Designing an antibody against ParE

The target is the plasmid stabilization protein ParE from Mesorhizobium.

Target sequence: MRHELTQPAERDIRDILRNSMQMFGPQQVRSYARIIERGLELVSEDPDRPGSIERDELAAGVRLLHLEIAARRRGGAAHCLYYMKGRLSDETIGVIVVRVLHERMEPRHRVIRALKNVARAKAGSPEIPDGDEPSSGPGSSFESS

Starting antibody Fv, with heavy (H:) and light (L:) chains each numbered sequentially: VH: EVQLVESGGGLVKPGGSLKLSCTASGFTGLLSVDSWVRQTPEKRLEWVAFIKVSSGSTYYPDTVKGRFTISRDNAENTLYLQMSSLKSEDTAIYYCARIYARIEAYWGLGTTLTVSS VL: DIQMTQSPSSLSASLGGRVTITCKASQDIYDDLAWYQHKPGKGPRLLIHYASFLQPGIPSRFSGSGSGRDYSFSISNLEPEDVATYYCLQEYSLFSFGAGTKLELK

Structure prediction before any mutation:
């Protein structure tokens, strides 16, 4: 299957890589970018793959893949892909990556907001921004959401 | 290492069409964004087309929308810019660029398009 | 569309001197700002990415700073090879370039 990222998911990846640059430098950013890409490939190849988790309580059809599976070692990554099957921009059915969140982040509000923004974009409405409430510190997407 | 080579530039009359190619060698990741950027005779750099490798989504500024089409051939690792209804203000050096994961940027040396009556 | 306002449009400075170029974005771009050097007959050359990180091989006399909407680029100890046009580029949403700054030596 093909995949597409929501705008929040794209911002999540940007924020993850920016934080990795600030904390660890370009070599770590390259390594983590490859892990994220591998995760995207895994969910595109088999959206219902072993090791992915149903998260229908967030929204119908939502699944989670922990990126340590893409890193192929425990502790190799700290972020999760939240994704679902759906209609892509070219009208084909594929994988929509809704968010990419740190494993310690509470996903419900963030996933629901991103799905509302997808629905608003299809209807031609402006995106509803993420809240910037200071429940998190600076630096990472876990910190900035 | 990623290398980008543009080709297909030349002299075209107003109203004409031309297709530019950009052959890439080396790594292409899903987190890449490919773009065509032009340098005008006034030495301004202008973005003219943008494609996200992961989704195939394309974007254009109003100045070229409807006249230019960016596309990729993933099997050939080649980026294209199909241009039609060319105007004298499209005269420029056209560069292809690849930005990977917002940490790596690769640029070609450019190919020149001249639109002259 | 994100607009980049780059100042000044041209600079004239002496060898060994220091210059500063600024770019202001029309919205927050979260440090997704690059600085490029461009010389006739060559492709654009990336100097700084993420507002402040020097590309490998770029001399430390080049520096960048800023956040949010306001970004600065400086060259200290100017050398003859620094004669070029310099551009900021935001990469937060598509691409937007500043208008460029032509640097000349007196």
């Amino acid at each position: 299957m093909r995949h597409e990222l929501t705008q929040p998911a794209e911002r999540d990846i940007r924020d993850i890589l920016r934080n990795s640059m600030q904390m660890f430098g370009p070599q770590q950013v390259r390594s983590y970018a490859r892990i994220i890409e591998r995760g995207l490939e895994l969910v595109s190849e088999d959206p219902d793959r072993p090791g992915s988790i149903e998260r229908d309580e967030l929204a119908a059809g939502v699944r989670l893949l922990h990126l340590e599976i893409a890193a192929r070692r425990r502790g190799g990554a700290a972020h999760c892909l939240y994704y679902m099957k759906g209609r892509l921009s070219d009208e084909t059915i594929g994988v929509i990556v809704v968010r990419v969140l740190h494993e310690r982040m509470e996903p419900r509000h963030r996933v629901i907001r991103a799905l509302k923004n997808v629905a608003r974009a299809k209807a031609g409405s402006p995106e509803i921004p993420d809240g910037d409430e200071p429940s998190s510190g600076p630096g990472s997407s876990f910190e900035s959401s | 290492e990623v290398q980008l080579v543009e080709s297909g530039g030349g002299l075209v009359k107003p109203g004409g069409s031309l297709k530019l190619s950009c052959t890439a060698s080396g790594f292409t990741g899903l987190l890449s964004v490919d773009s065509w950027v032009r340098q005008t005779p006034e030495k301004r750099l202008e973005w003219v087309a943008f494609i996200k490798v992961s989704s195939g989504s394309t974007y254009y500024p109003d100045t070229v929308k409807g006249r230019f089409t960016i596309s990729r051939d993933n099997a050939e690792n080649t980026l294209y810019l199909q241009m039609s209804s060319l105007k004298s203000e499209d005269t420029a050096i056209y560069y292809c660029a690849r930005i990977y994961a917002r940490i790596e940027a690769y640029w070609g040396l450019g190919t020149t398009l001249t639109v002259s009556s | 569309d994100i607009q980049m306002t780059q100042s000044p449009s041209s600079l004239s400075a002496s060898l060994g001197g220091r210059v500063t170029i600024t770019c202001k974005a029309s919205q927050d771009i979260y440090d997704d700002l690059a600085w490029y050097q461009h010389k006739p007959g060559k492709g654009p050359r990336l100097l700084i990415h993420y507002a402040s990180f020097l590309q490998p091989g770029i001399p430390s006399r080049f520096s960048g700073s800023g956040s949010g909407r306001d970004y600065s680029f400086s060259i200290s100890n100017l050398e003859p090879e620094d004669v070029a046009t310099y551009y900021c580029l935001q990469e937060y949403s598509l691409f937007s370039f500043g208008a460029g700054t032509k640097l000349e030596l007196k």

Every structure here, and every gain, loss or tie, is a computational estimate rather than a measurement.

Step 1. H:L31R + H:S54E + L:D32Y is predicted to impair binding severely. In the parent, the best design so far, H:L31 in the first heavy loop rests against target I13, A33 and E37, with its backbone hydrogen-bonded to E37. H:S54 grazes target H3 and L5, and L:D32 lies against target R14. The variant cannot be placed reliably, so its contacts are unknown. Arginine plausibly suits the greasy I13 and A33 patch poorly, but any of the swaps could be responsible. The starting design stays.

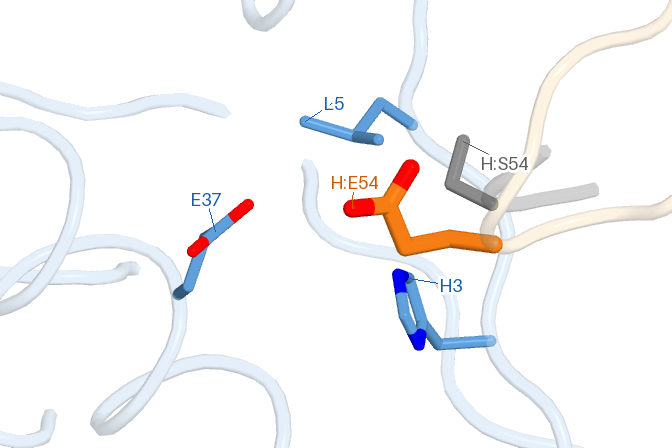
H:S54E overlaid on the parent's pose near target H3, L5 and E37, with the old side chain gray, the new one orange and target residues blue, as in all close-ups. Here and below, any dashes link polar atoms that lie close in one sampled model; only those that persist from model to model count as bonds in the text.

Step 2. With H:L31N + H:S57G + L:D31N, predicted affinity is far lower, and the swaps are dropped. Again no dependable complex emerges. H:S57 has no lasting contact in the parent, and L:D31 only brushes target R18 and Q22. That makes H:L31N the natural suspect, since a polar amide replaces the leucine covering target I13 and A33, though it is not tested alone.

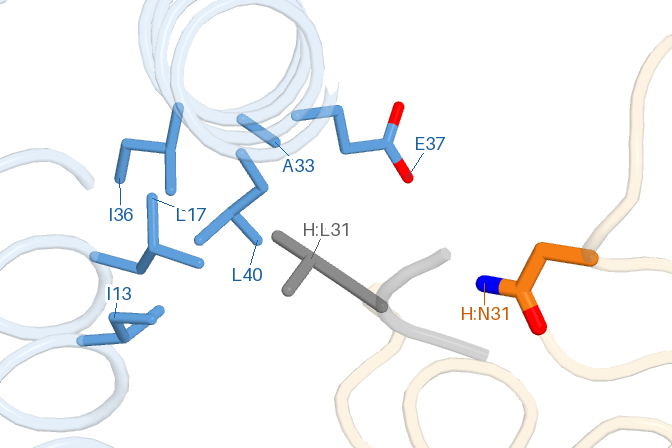
H:L31N overlaid on the parent's pose among target I13, L17, A33, I36, E37 and L40.

Step 3. H:K52S + L:Y50V + L:Y92G is predicted to bind much more weakly. In the parent, H:K52 in the second heavy loop forms a salt bridge with target E10, L:Y50 lies across target R18 and M21, and L:Y92 both leans on and hydrogen-bonds to target R14. The smaller replacements remove a charge and both rings, and the model finds no convincing arrangement. The losses cannot be separated, and the parent stands.

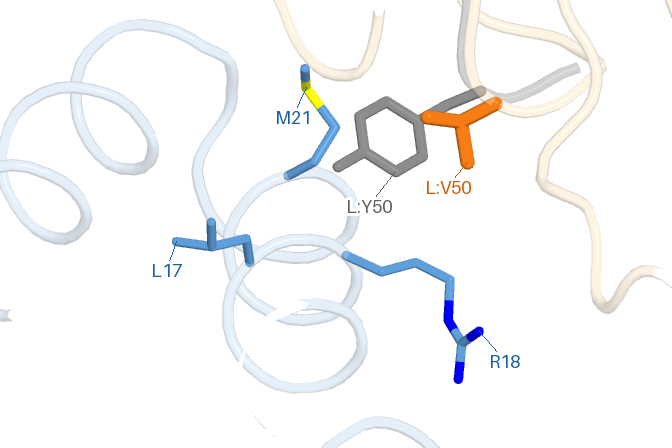
L:Y50V overlaid on the parent's pose beside target L17, R18 and M21.

Step 4. L:S52K is predicted to improve binding. Neither serine nor lysine at this position in the second light loop touches the target consistently, so the contacts do not explain the gain. The variant becomes the parent.

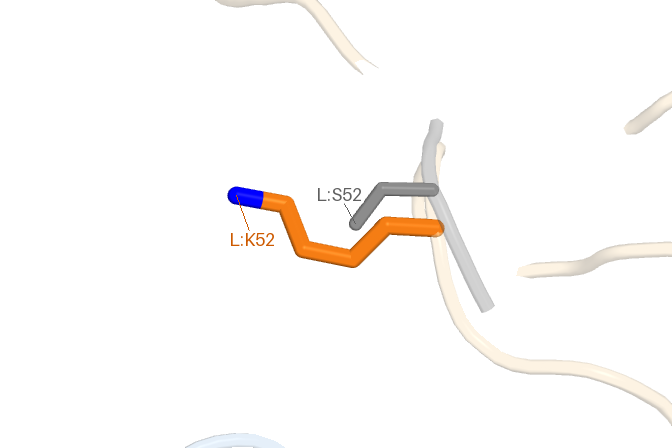
L:S52K, with no target residue near enough to be drawn.

Step 5. H:Y100K is predicted to impair binding sharply. The parent's tyrosine, in the third heavy loop, sits against target E37 and hydrogen-bonds to it. Lysine might seem a good partner for a glutamate, yet the variant has no trustworthy placement. Because this swap is made alone, it suggests that the site needs the ring's shape or its hydroxyl, and that an opposite charge is no substitute. Tyrosine stays.

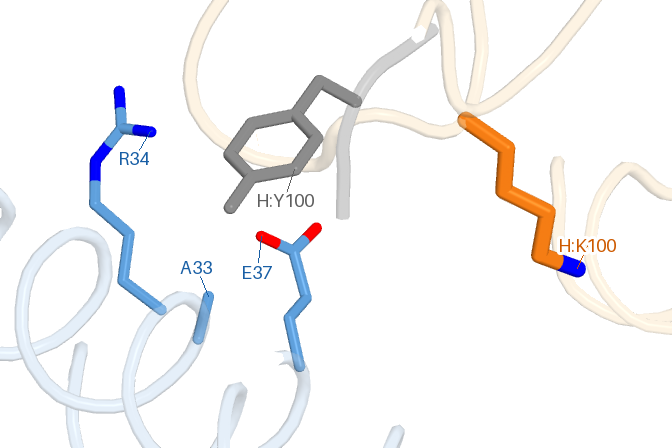
H:Y100K overlaid on the parent's pose next to target A33, R34 and E37.

Step 6. For L:Y30R + L:Y92N, predicted affinity is higher. Position L:30, in the first light loop, keeps its backbone hydrogen bond to target R18, and the arginine adds a salt bridge with target D15, although it also comes close to the positive R18. L:N92 retains the backbone bond to target R14 but gives up the ring's packing. Elsewhere, L:D32 gains a salt bridge with target R18, while framework residue L:H49 loses touch with target M21. The new charge pairs plausibly outweigh the losses, but neither swap is isolated. Both carry forward.

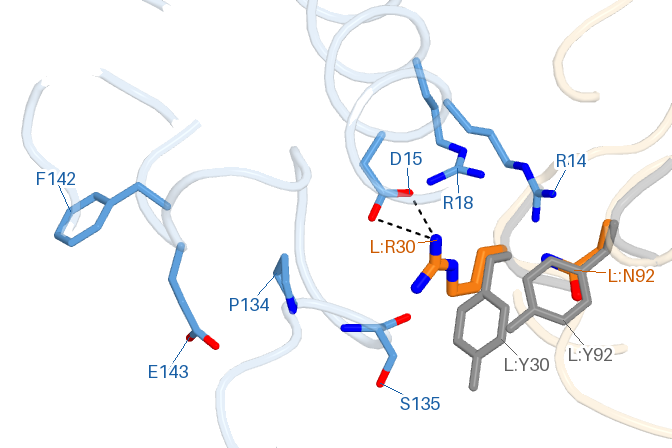
L:Y30R + L:Y92N with target R14, D15 and R18, plus P134, S135, F142 and E143 of the target's tail.

Step 7. L:F53Y leaves predicted binding about the same. The phenylalanine, in the second light loop, contacts target M21 and Q22, whereas tyrosine keeps only M21. A ring against the methionine may be what counts here, with the hydroxyl adding little. The parent keeps phenylalanine.

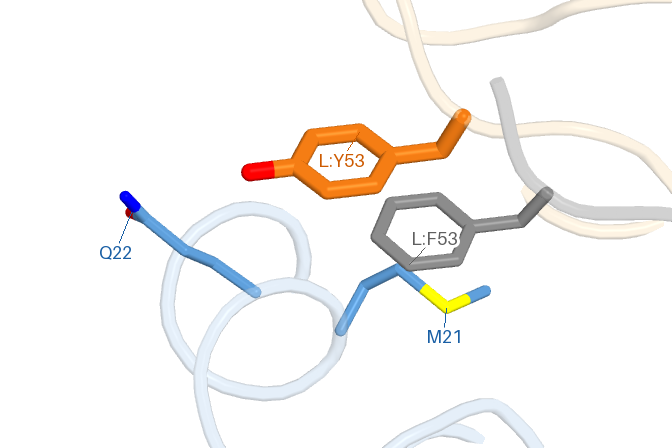
L:F53Y beside target M21 and Q22.

Step 8. The pair H:L31F + L:D31E is predicted to bind far more weakly and is set aside. Where leucine nestles against target I13, A33 and E37, phenylalanine merely skims E37, and the backbone hydrogen bond is gone. L:E31 loses the aspartate's faint contact with target Q22, and the return of L:H49 to target M21 does not compensate. The larger change is at H:31, which suggests that being hydrophobic is not enough: a rigid ring may not fit where branched leucine does.

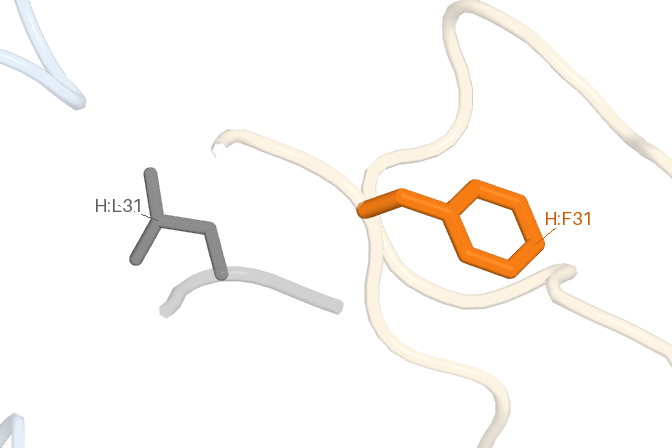
H:L31F, with the parent overlaid on the variant's pose and no target residue within drawing range.

Step 9. H:S54N + H:A101V + L:N92Y is predicted to bind more tightly. In the third heavy loop, alanine hardly reaches target L17 and A33, while H:V101 packs against both, as a slightly larger nonpolar side chain could be expected to. The restored L:Y92 lies on target R14 again and keeps its backbone bond. H:N54, like serine, only grazes target H3 and L5, and L:H49 regains target M21. Better packing is a reasonable explanation, though the credit belongs to the group. All three swaps enter the parent.

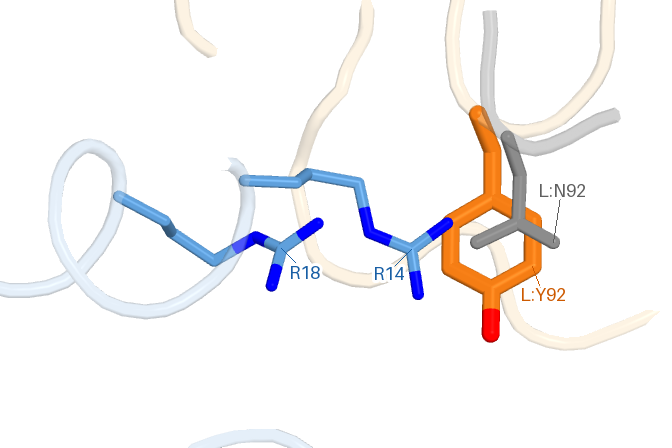
L:N92Y alongside target R14 and R18.

Step 10. Predicted affinity is much lower with H:G29S + H:L31R + L:Y50A. No credible complex is found. The parent's H:G29 only brushes target E37, but the other swaps remove substantial contacts: leucine against target I13, A33 and E37, and tyrosine against target R18 and M21. Both positions have also changed in earlier large losses, always with other swaps, so their shares remain uncertain. Nothing is kept.

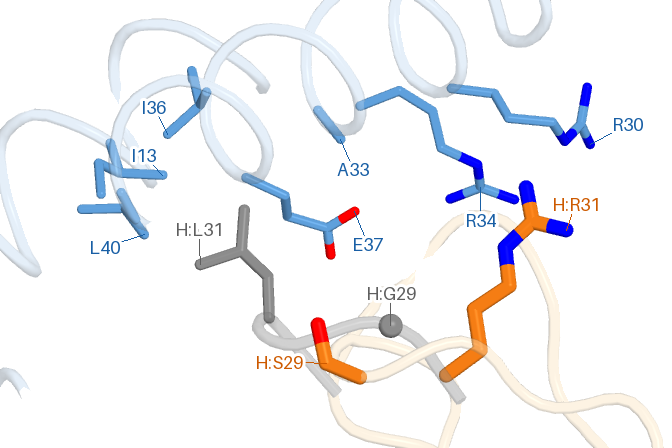
H:L31R + H:G29S overlaid on the parent's pose near target I13, R30, A33, R34, I36, E37 and L40.

Step 11. H:V101A + H:I103T is predicted to impair binding greatly. In the parent, H:V101 covers target L17 and A33, and H:I103 covers target V29 and R30. Both replacements shrink the nonpolar surface of the third heavy loop, and the variant's placement is uncertain. Earlier parents manage with alanine at H:101, which points toward the polar threonine or the combination as the cause. The parent is retained.

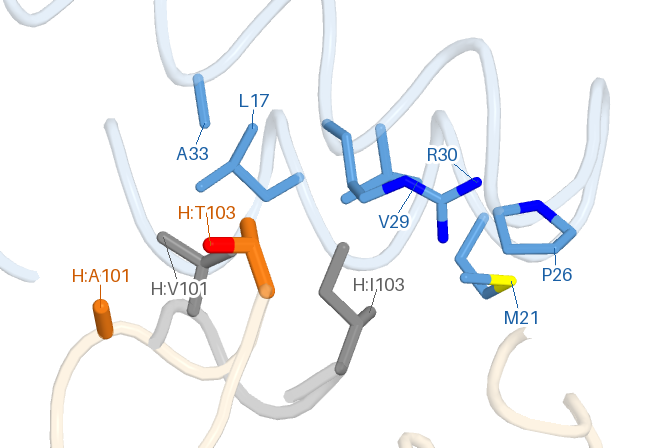
H:I103T + H:V101A with target L17, M21, P26, V29, R30 and A33.

Step 12. L:Y92Q makes essentially no difference to predicted affinity. Glutamine in the third light loop preserves the backbone bond to target R14 and trades the ring's packing for a hydrogen bond to target R18. The exchange seems roughly even, suggesting that the ring is dispensable here. Tyrosine remains in the parent.

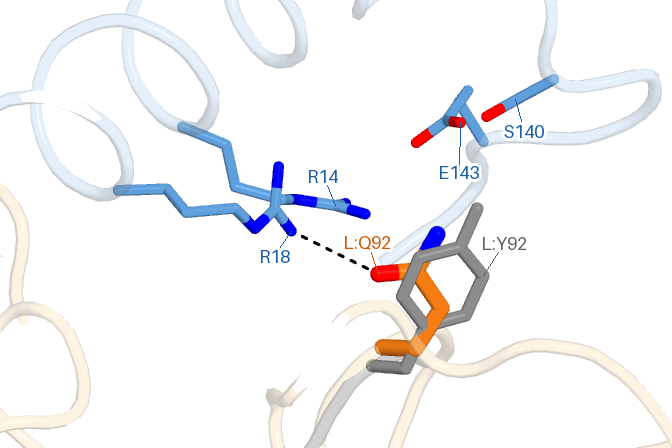
L:Y92Q near target R14, R18, S140 and E143.

Step 13. H:L31F + H:I103L + L:R30Y is predicted to bind much more weakly and is discarded. The swaps put a ring in place of the leucine on target I13 and A33, reshape the side chain on target V29 and R30, and remove the charge that pairs with target D15. The model cannot settle on a complex. Tyrosine at L:30 is tolerated in the starting design, so the heavy-chain swaps look more suspect, particularly H:L31F, which also appears in step 8.

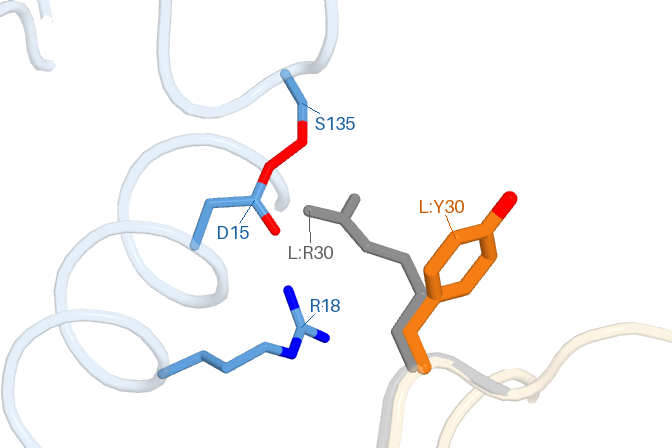
L:R30Y overlaid on the parent's pose near target D15, R18 and S135.

Step 14. With H:I103W, predicted affinity is lower. Tryptophan keeps target V29 and reaches target M21 and P26, but leaves target R30. The neighbors shift too: H:L31 and H:V101 both lose target A33, and L:H49 loses target M21. New contacts from H:F27 to target R30, H:N54 to target H3 and L:D32 to target R14 do not make up the difference. The bulky ring probably nudges the antibody off its snug fit around A33, and isoleucine stays.

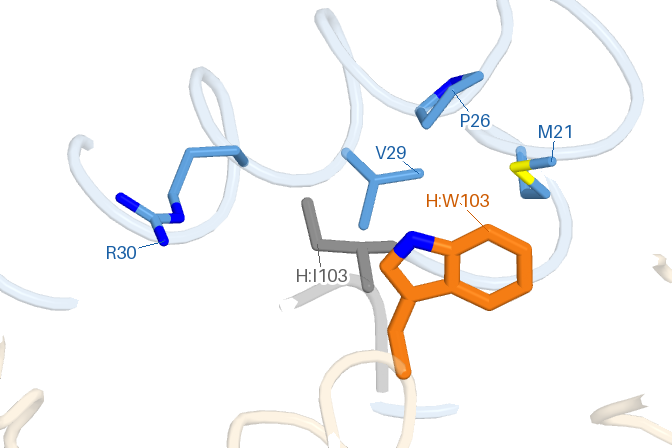
H:I103W among target M21, P26, V29 and R30.

The best design overall comes from step 9. It carries H:S54N + H:A101V + L:Y30R + L:S52K, has a confidently modelled interface, and is predicted to bind much more tightly than the start.

Final sequence: VH: EVQLVESGGGLVKPGGSLKLSCTASGFTGLLSVDSWVRQTPEKRLEWVAFIKVNSGSTYYPDTVKGRFTISRDNAENTLYLQMSSLKSEDTAIYYCARIYVRIEAYWGLGTTLTVSS VL: DIQMTQSPSSLSASLGGRVTITCKASQDIRDDLAWYQHKPGKGPRLLIHYAKFLQPGIPSRFSGSGSGRDYSFSISNLEPEDVATYYCLQEYSLFSFGAGTKLELK

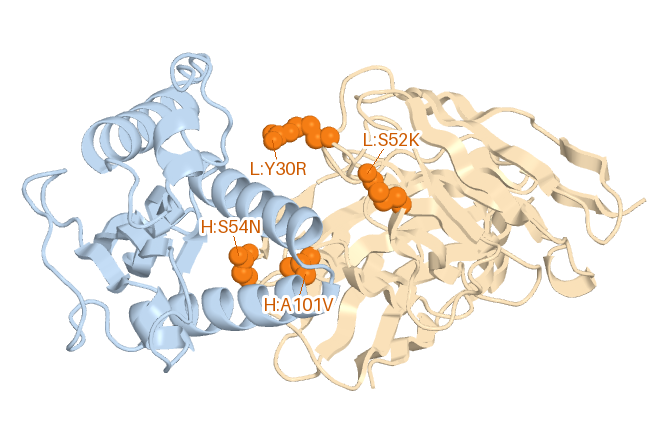
The whole final complex, with the target pale blue, the antibody pale orange and side chains that differ from the start as orange spheres.

On this target, the predictions favor medium-sized, branched nonpolar side chains against the helical surface: H:L31 on target I13 and A33, H:V101 on target L17 and A33, and H:I103 on target V29 and R30. Target E37 is held by the backbones of H:L30 and H:L31 and by H:Y100, where tyrosine is clearly preferred to lysine. The rings of L:Y50 and L:F53 cover target M21.

Around that core, the favored design pairs opposite charges: H:K52 with target E10, H:E104 with target R30, L:R30 with target D15, and L:D32 with target R18. It also keeps L:K52, whose predicted benefit is unexplained. There is latitude at L:53 for either phenylalanine or tyrosine, and at L:92 for tyrosine or glutamine, both keeping the backbone bond to target R14.

The clearest swaps to avoid are H:Y100K and H:I103W. Charged, polar or aromatic replacements for H:L31, other substitutes for H:I103 and smaller residues at L:50 also accompany large predicted losses, though only ever in combination with other swaps.